The target is the divalent-cation tolerance protein CutA from Sphingomonadales.

Target sequence: MSGIALVYTVFPNEESAKAAVKSALHDGFAACANIMAPCTSYYEWQGELQETIEVPVLIKTTSARADKLIERIERMHPYEVPAIVSWPVVRAPAAFARWVNEQTDI

Starting nanobody, numbered sequentially along the chain: QVQLQESGGGLVQAGGSLRLSCAASGSTSGIYQMGWYRQAPGKEREFVAAITRSGNTFYADSVKGRFTISRDNAKNTVYLQMNSLKPEDTAVYYCAVGDNPRFPMRYWGQGTQVTVSS

In silico complex, binder last:
Amino acid sequence: MSGIALVYTVFPNEESAKAAVKSALHDGFAACANIMAPCTSYYEWQGELQETIEVPVLIKTTSARADKLIERIERMHPYEVPAIVSWPVVRAPAAFARWVNEQTDI
Amino acid sequence: QVQLQESGGGLVQAGGSLRLSCAASGSTSGIYQMGWYRQAPGKEREFVAAITRSGNTFYADSVKGRFTISRDNAKNTVYLQMNSLKPEDTAVYYCAVGDNPRFPMRYWGQGTQVTVSS
């Protein structure tokens, strides 16, 4: 295991995504993040198929910081039940893994 | 179904204040997020503020410290107190509400004009 974790979530708009990412980076809970191009989300609700636009965000941190990062993102998230998930990174270049640790060692 | 009734827009001088209101009716027991977006001429619609059912608030950087969002859950009404208004705040303000705790707001008002003169 590389000691790195990814945290993935989606926001209703780019502004809320930026606010959450900036907060997490500022306090050292994350090393970097991708705010991705808007995506189309599908779900069933009240008996009907719904379609909406969301902004995906992928955040890079350490396994040690992942829980605190999730807590921060949840607090900064405008949804009441946001989809926030994490998975461990099995492999990464050693230099990148060191860099992520250095950015989150605060 | 949720219907939205906006009020409180208008013309105001720079430095002044306005209070926007938006009342939701219909299937209101399922209302979660309530909020405001705005669209200035020639610009994209942008997020202004949101408030969750439990009262947590979120603001765009451009309005933080000047605008206050609040809600009255008994009346299913969201408010936007806009203080220290600037000409850059001139826009059509849209009320929005969500009926799902996991997905974006999907009911929209028709918008109310706010014009801030110098």

Every structure and binding outcome here is a computational prediction, and none comes from an assay.

## Mutant 1: Q33F

Q33F, in the binder's CDR1, is predicted to destabilize the complex severely. Q33 only grazes target P78, Y79 and E80, and with phenylalanine there, no reliable binding pose emerges. A light contact need not mean spare room, and a rigid ring may not fit where a flexible amide does. The starting design remains the incumbent, the best so far.

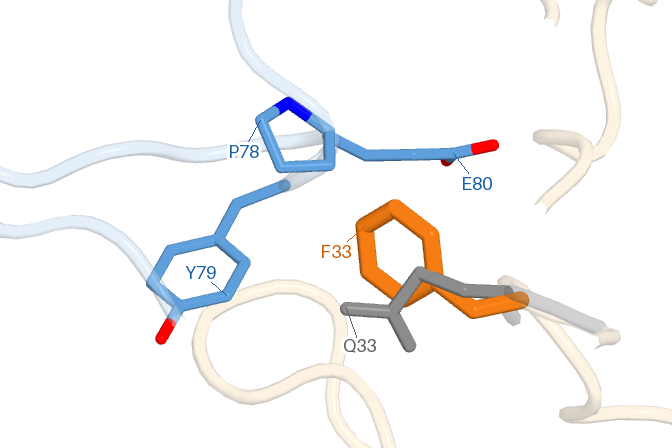
Q33F near target P78, Y79 and E80, with the old side chain gray, the new one orange and target residues blue. Throughout, dashed lines are the polar contacts of just the one model drawn; the discussion ignores those that don't recur across predictions.

## Mutant 2: Y32W+D99T

Y32W+D99T is a far poorer predicted binder. In the incumbent, CDR1's Y32 rests against target E80, and CDR3's D99 makes a backbone hydrogen bond with target W45. The mutant has no dependable pose, and either the larger ring or the lost carboxylate could be responsible.

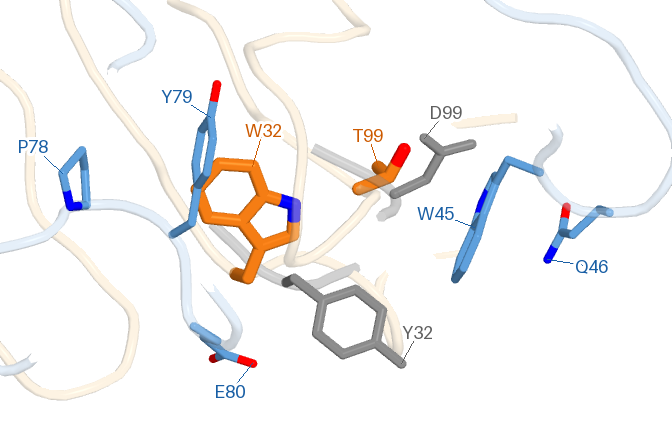
Y32W+D99T with target W45, Q46, P78, Y79 and E80.

## Mutant 3: P101D+F103Y

The CDR3 pair P101D+F103Y is predicted to be harmless but no improvement, so the incumbent stays. D101 keeps proline's backbone-to-backbone hydrogen bonding with target E80 and V81, which needs no particular side chain. Y103 still meets target Y43 but leaves E54. Binder R102 loses its salt bridge to target E54 and its contact with A83, and binder R106 loses its hydrogen bond to target Q46. The contacts do not explain why these losses cost so little.

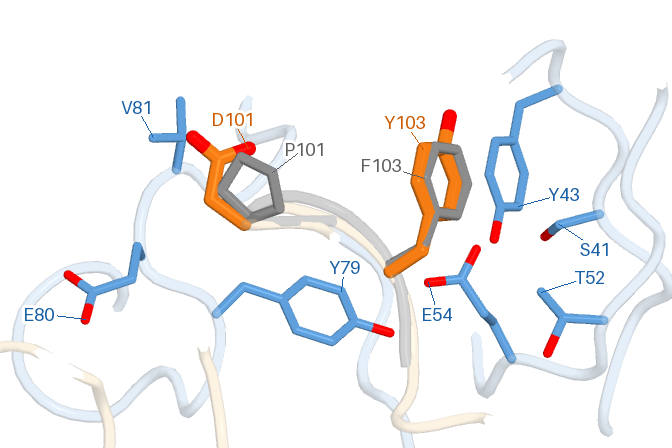
P101D+F103Y with target Y43, E54, E80 and V81.

## Mutant 4: Y32L

The calculation strongly disfavors Y32L. The binder gives up the tyrosine that lies against target E80, and no convincing pose remains. Since this replacement comes alone, it shows that position 32 is sensitive. Leucine is hydrophobic but probably cannot stand in for a flat ring with a polar tip.

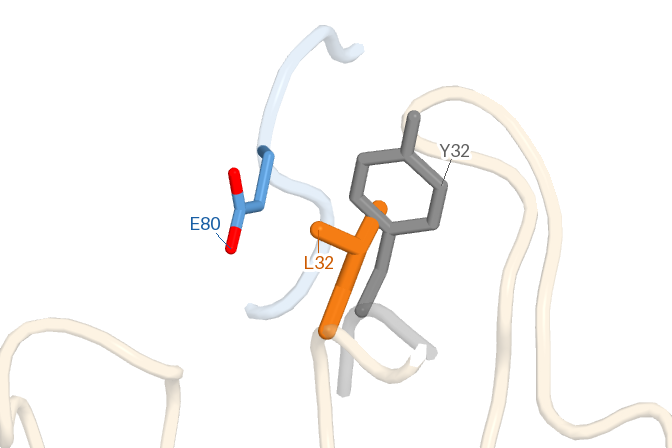
Y32L beside target E80.

## Mutant 5: R106H

R106H, in CDR3, is expected neither to help nor to hurt, and is not kept. Arginine's hydrogen bond to target Q46 disappears, and the shorter histidine finds no lasting partner, while binder D99 gains a hydrogen bond to target W45. Either the Q46 bond is worth little or the new one offsets it.

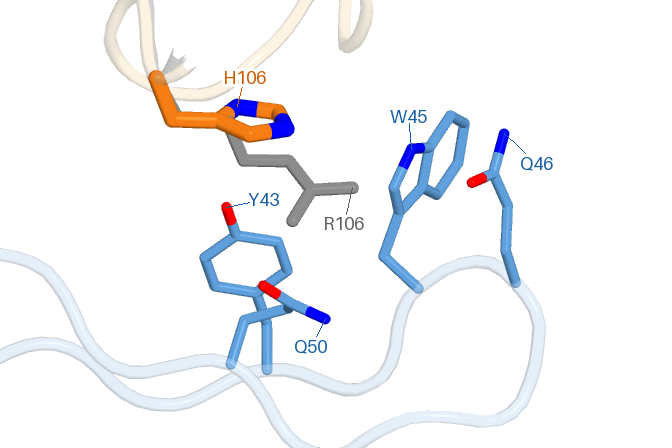
R106H with target Y43, W45, Q46 and Q50.

## Mutant 6: F58Y+P101I

F58Y+P101I is predicted to be very harmful. CDR2's F58 normally lies on target M76, H77 and P78, while binder P101 holds its backbone against target E80 and V81. The mutant cannot be placed with confidence. An added hydroxyl and a branched residue within CDR3 are both plausible causes.

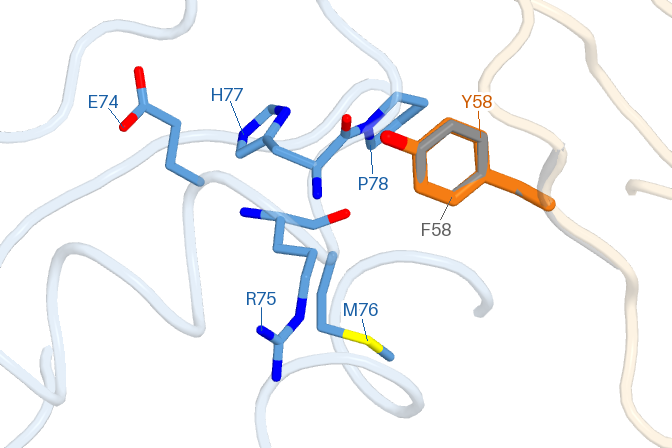
F58Y, laid onto the earlier design's pose, near target M76, H77 and P78.

## Mutant 7: F58M+P104I

F58M+P104I is expected to hurt badly. Besides exchanging the ring at binder position 58 for a flexible chain, it removes a CDR3 proline nestled among target P12, T52, E54 and Y79. No trustworthy pose results. Proline may both fill that space and brace the loop, but the pair does not isolate its role.

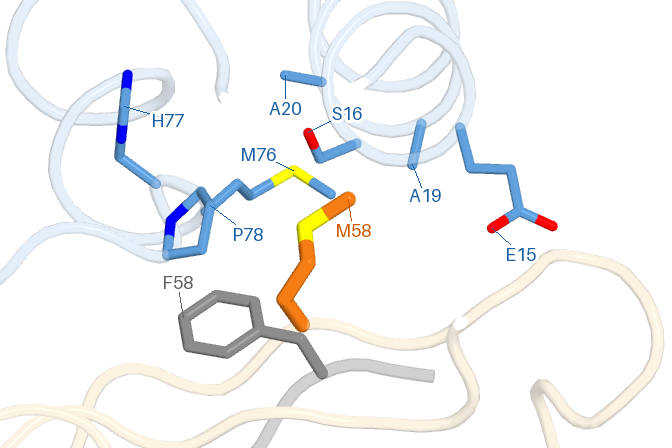
F58M near target S16, A19, M76, H77 and P78.

## Mutant 8: T52I

T52I, in the binder's CDR2, is a better predicted binder and becomes the incumbent. Threonine only brushes target P78 and E80, whereas isoleucine packs against E80. It keeps threonine's branched shape and adds nonpolar reach, which probably suits the methylene groups of glutamate. Even a charged residue offers some surface for hydrophobic packing.

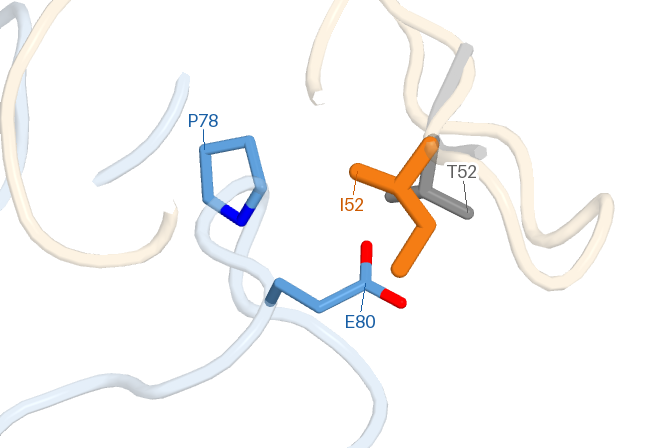
Binder T52I beside target P78 and E80.

## Mutant 9: R102Y

R102Y is disfavored by the calculation. Binder R102 forms a salt bridge with target E54 and touches P82 and A83. Tyrosine leans on target W45 and V81 instead, and binder P101 loses its packing against V81. The new aromatic contacts apparently do not repay the loss of the arginine's charge and fit.

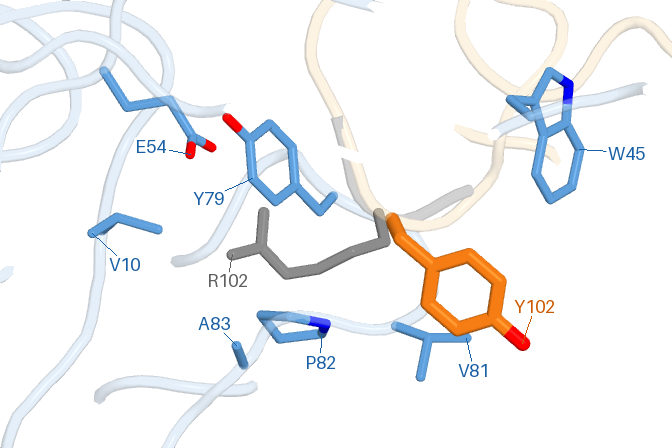
R102Y with target W45, E54, V81, P82 and A83.

## Mutant 10: I52T+F58Y

I52T+F58Y is predicted to destabilize the complex greatly. It gives up binder I52's packing on target E80 and alters the ring lying on target M76, H77 and P78, leaving no credible pose. Threonine at 52 supports a pose in the starting design, so suspicion falls on the tyrosine.

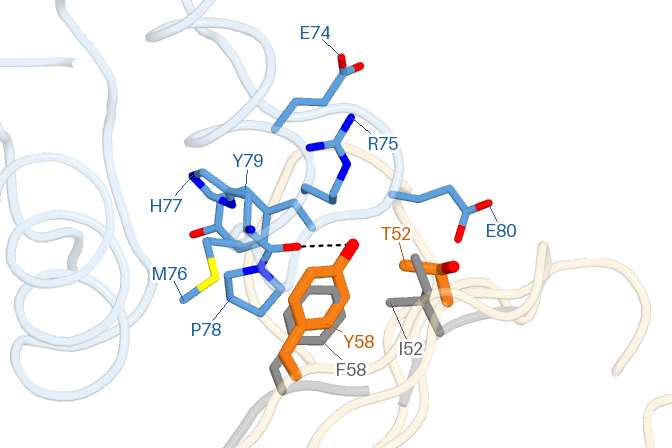
I52T+F58Y with target M76, H77, P78 and E80.

## Mutant 11: R53I+R102A

Replacing both arginines in R53I+R102A gives a much poorer predicted binder. In CDR2, I53 packs against target E80 but lacks R53's backbone hydrogen bond to it. In CDR3, A102 touches only target V81, with no bridge to E54. Removing positive charge beside these glutamates is a likely cost, though each replacement's share is unknown.

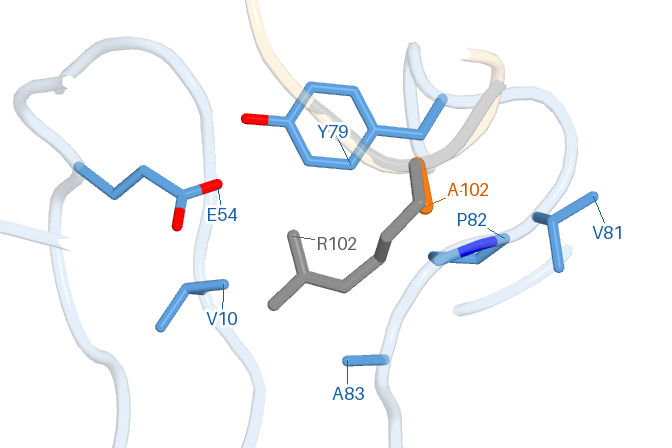
R102A with target E54, V81, P82 and A83.

## Mutant 12: F58Y

On its own, F58Y is strongly disfavored by the calculation. Yet binder Y58 still lies on target M76, H77 and P78, and even adds a hydrogen bond to the H77 backbone. The contacts do not explain the penalty, although stripping water from the hydroxyl might cost more than the bond returns. This replacement could also account for the outcomes of mutants 6 and 10.

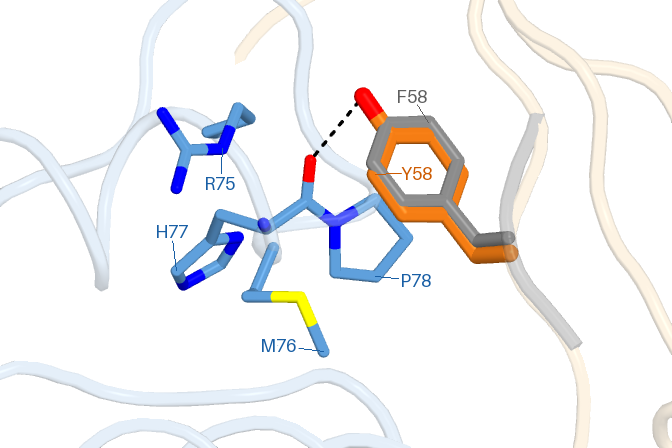
F58Y with target R75, M76, H77 and P78.

## Mutant 13: F58V+F103Y

F58V+F103Y is predicted to be helpful and becomes the incumbent, with I52 retained. Binder V58 keeps the contacts with target M76, H77 and P78 and adds S16, while Y103 sits on target Y43 and E54 as phenylalanine did. Binder Q33 now packs against target Y79, and binder D99 loses its backbone hydrogen bond to target W45. The compact valine may let the surfaces settle closer, but neither replacement can be credited alone.

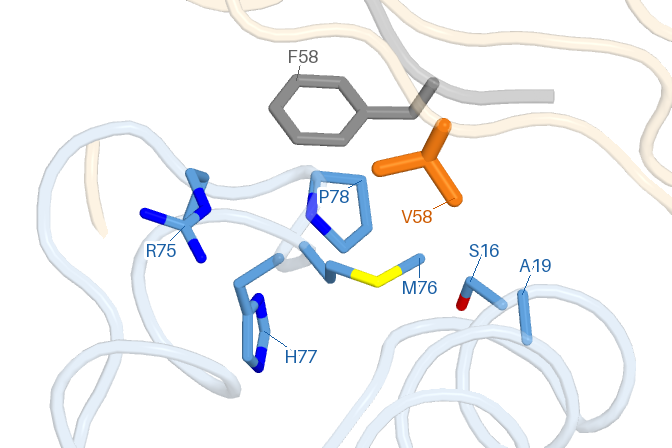
F58V with target S16, M76, H77 and P78.

## Mutant 14: R53Y+R102M

R53Y+R102M is expected to hurt. Binder Y53 preserves the backbone hydrogen bond to target E80 but not the packing that R53 has there in the incumbent. Binder M102 trades the E54 salt bridge and A83 contact for target V81. Methionine is long and flexible like arginine, so the result fits a need for charge, though position 53 may share the blame.

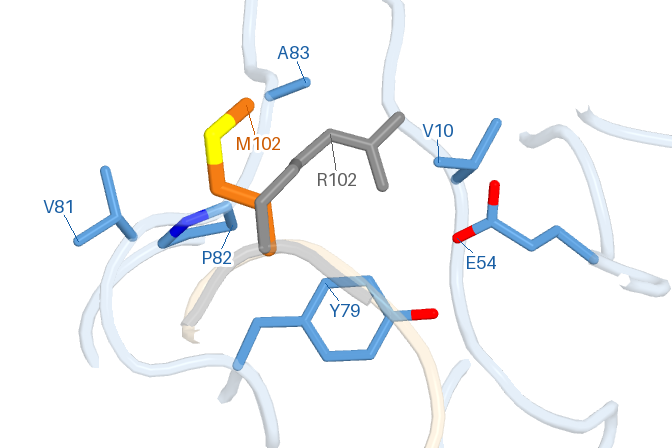
R102M with target E54, V81 and A83.

## Mutant 15: R102I+P104W

The calculation heavily disfavors R102I+P104W. The binder loses both the arginine that pairs with target E54 and the proline seated among target P12, T52, E54 and Y79, and no reliable pose is found. Tryptophan may be too large for that seat, but the missing charge could also contribute.

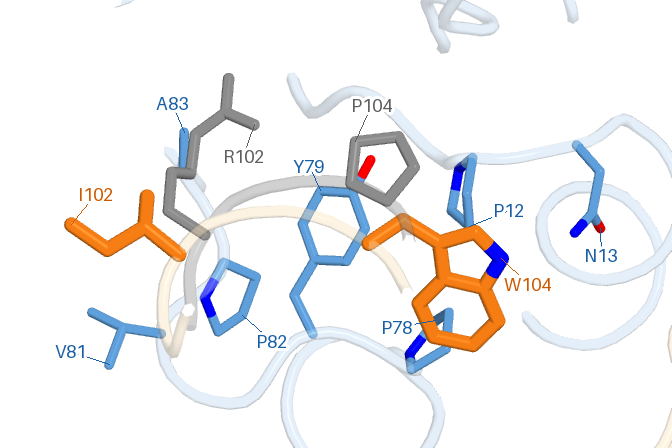
R102I+P104W with target P12, Y79, V81, P82 and A83.

## Mutant 16: V58I+P101R

V58I+P101R is a far poorer predicted binder. It slightly enlarges the valine against target S16, M76, H77 and P78, and puts a long, charged chain where proline meets target E80 and V81. The modelled pose becomes uncertain, and the cause could lie at either site. A nearby glutamate does not guarantee that an added arginine will help.

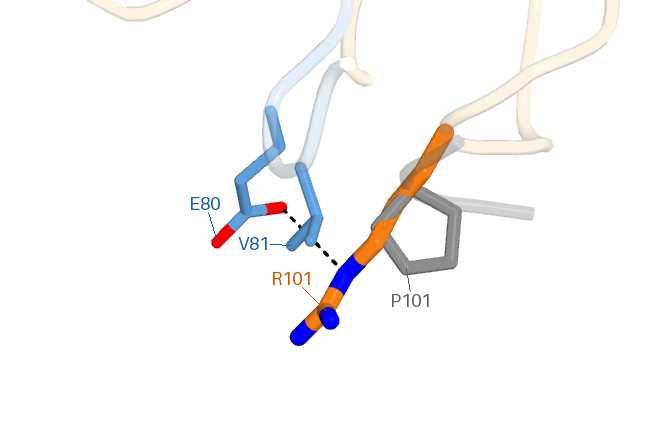
P101R beside target E80 and V81.

## Mutant 17: N100D

N100D, in CDR3, is predicted to be very harmful. Aspartate still touches target W45, as asparagine does, but the pose shifts. Binder V58 leaves target S16, and binder R102 loses both its E54 salt bridge and its A83 contact. The two side chains are nearly the same shape, so the likely cause is the new negative charge facing an acidic surface.

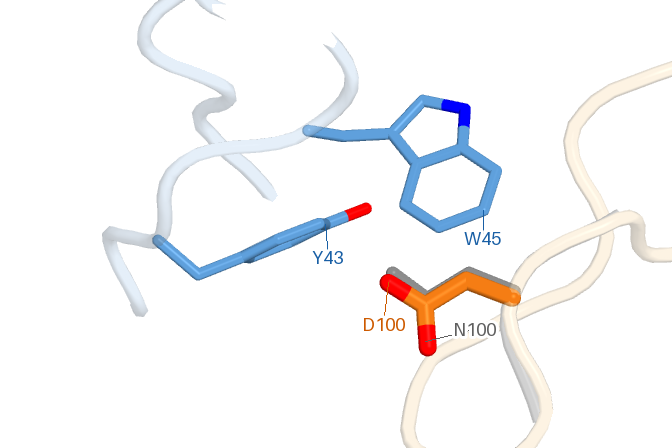
N100D with target Y43 and W45.

## What the predictions favor

The best design overall is mutant 13, carrying T52I+F58V+F103Y. It is a far better predicted binder than the starting nanobody, although its modelled interface is only moderately confident.

Final sequence: QVQLQESGGGLVQAGGSLRLSCAASGSTSGIYQMGWYRQAPGKEREFVAAIIRSGNTVYADSVKGRFTISRDNAKNTVYLQMNSLKPEDTAVYYCAVGDNPRYPMRYWGQGTQVTVSS

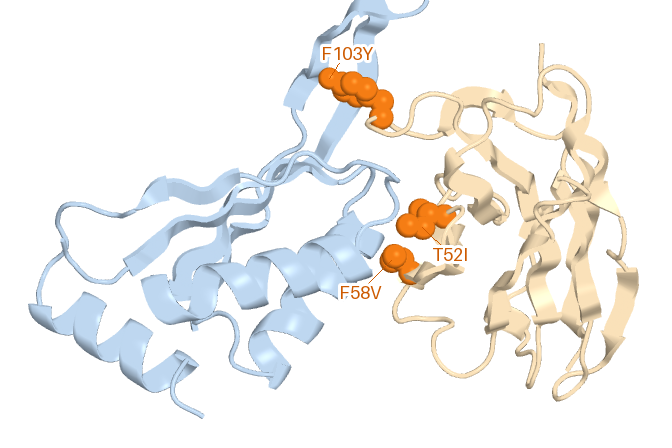
The whole final complex, with the target pale blue, the binder pale orange and side chains that differ from the start as orange spheres.

The predictions favor a binder that gathers around the target stretch from M76 to A83, especially E80. On the binder, that means tyrosine at 32, glutamine at 33 and the nonpolar isoleucine at 52. The best design also keeps R53 against target E80 and uses P101 for backbone pairing with target E80 and V81. Binder position 58 covers target M76, H77 and P78, and does best as valine when accompanied by Y103.

In the binder's CDR3, the calculation favors neutral N100 against target W45, positive R102 toward target E54 and an aromatic ring at 103 against target Y43. P104, seated by target P12 and Y79, is prudent to keep, although it is never replaced alone. Binder position 106 appears more tolerant.

The clearest things to avoid on the binder are leucine at 32, phenylalanine at 33, tyrosine at 58 or 102, and a negative charge at 100. Against this target, the predictions reward modest adjustments of fit that preserve the existing charge pairing.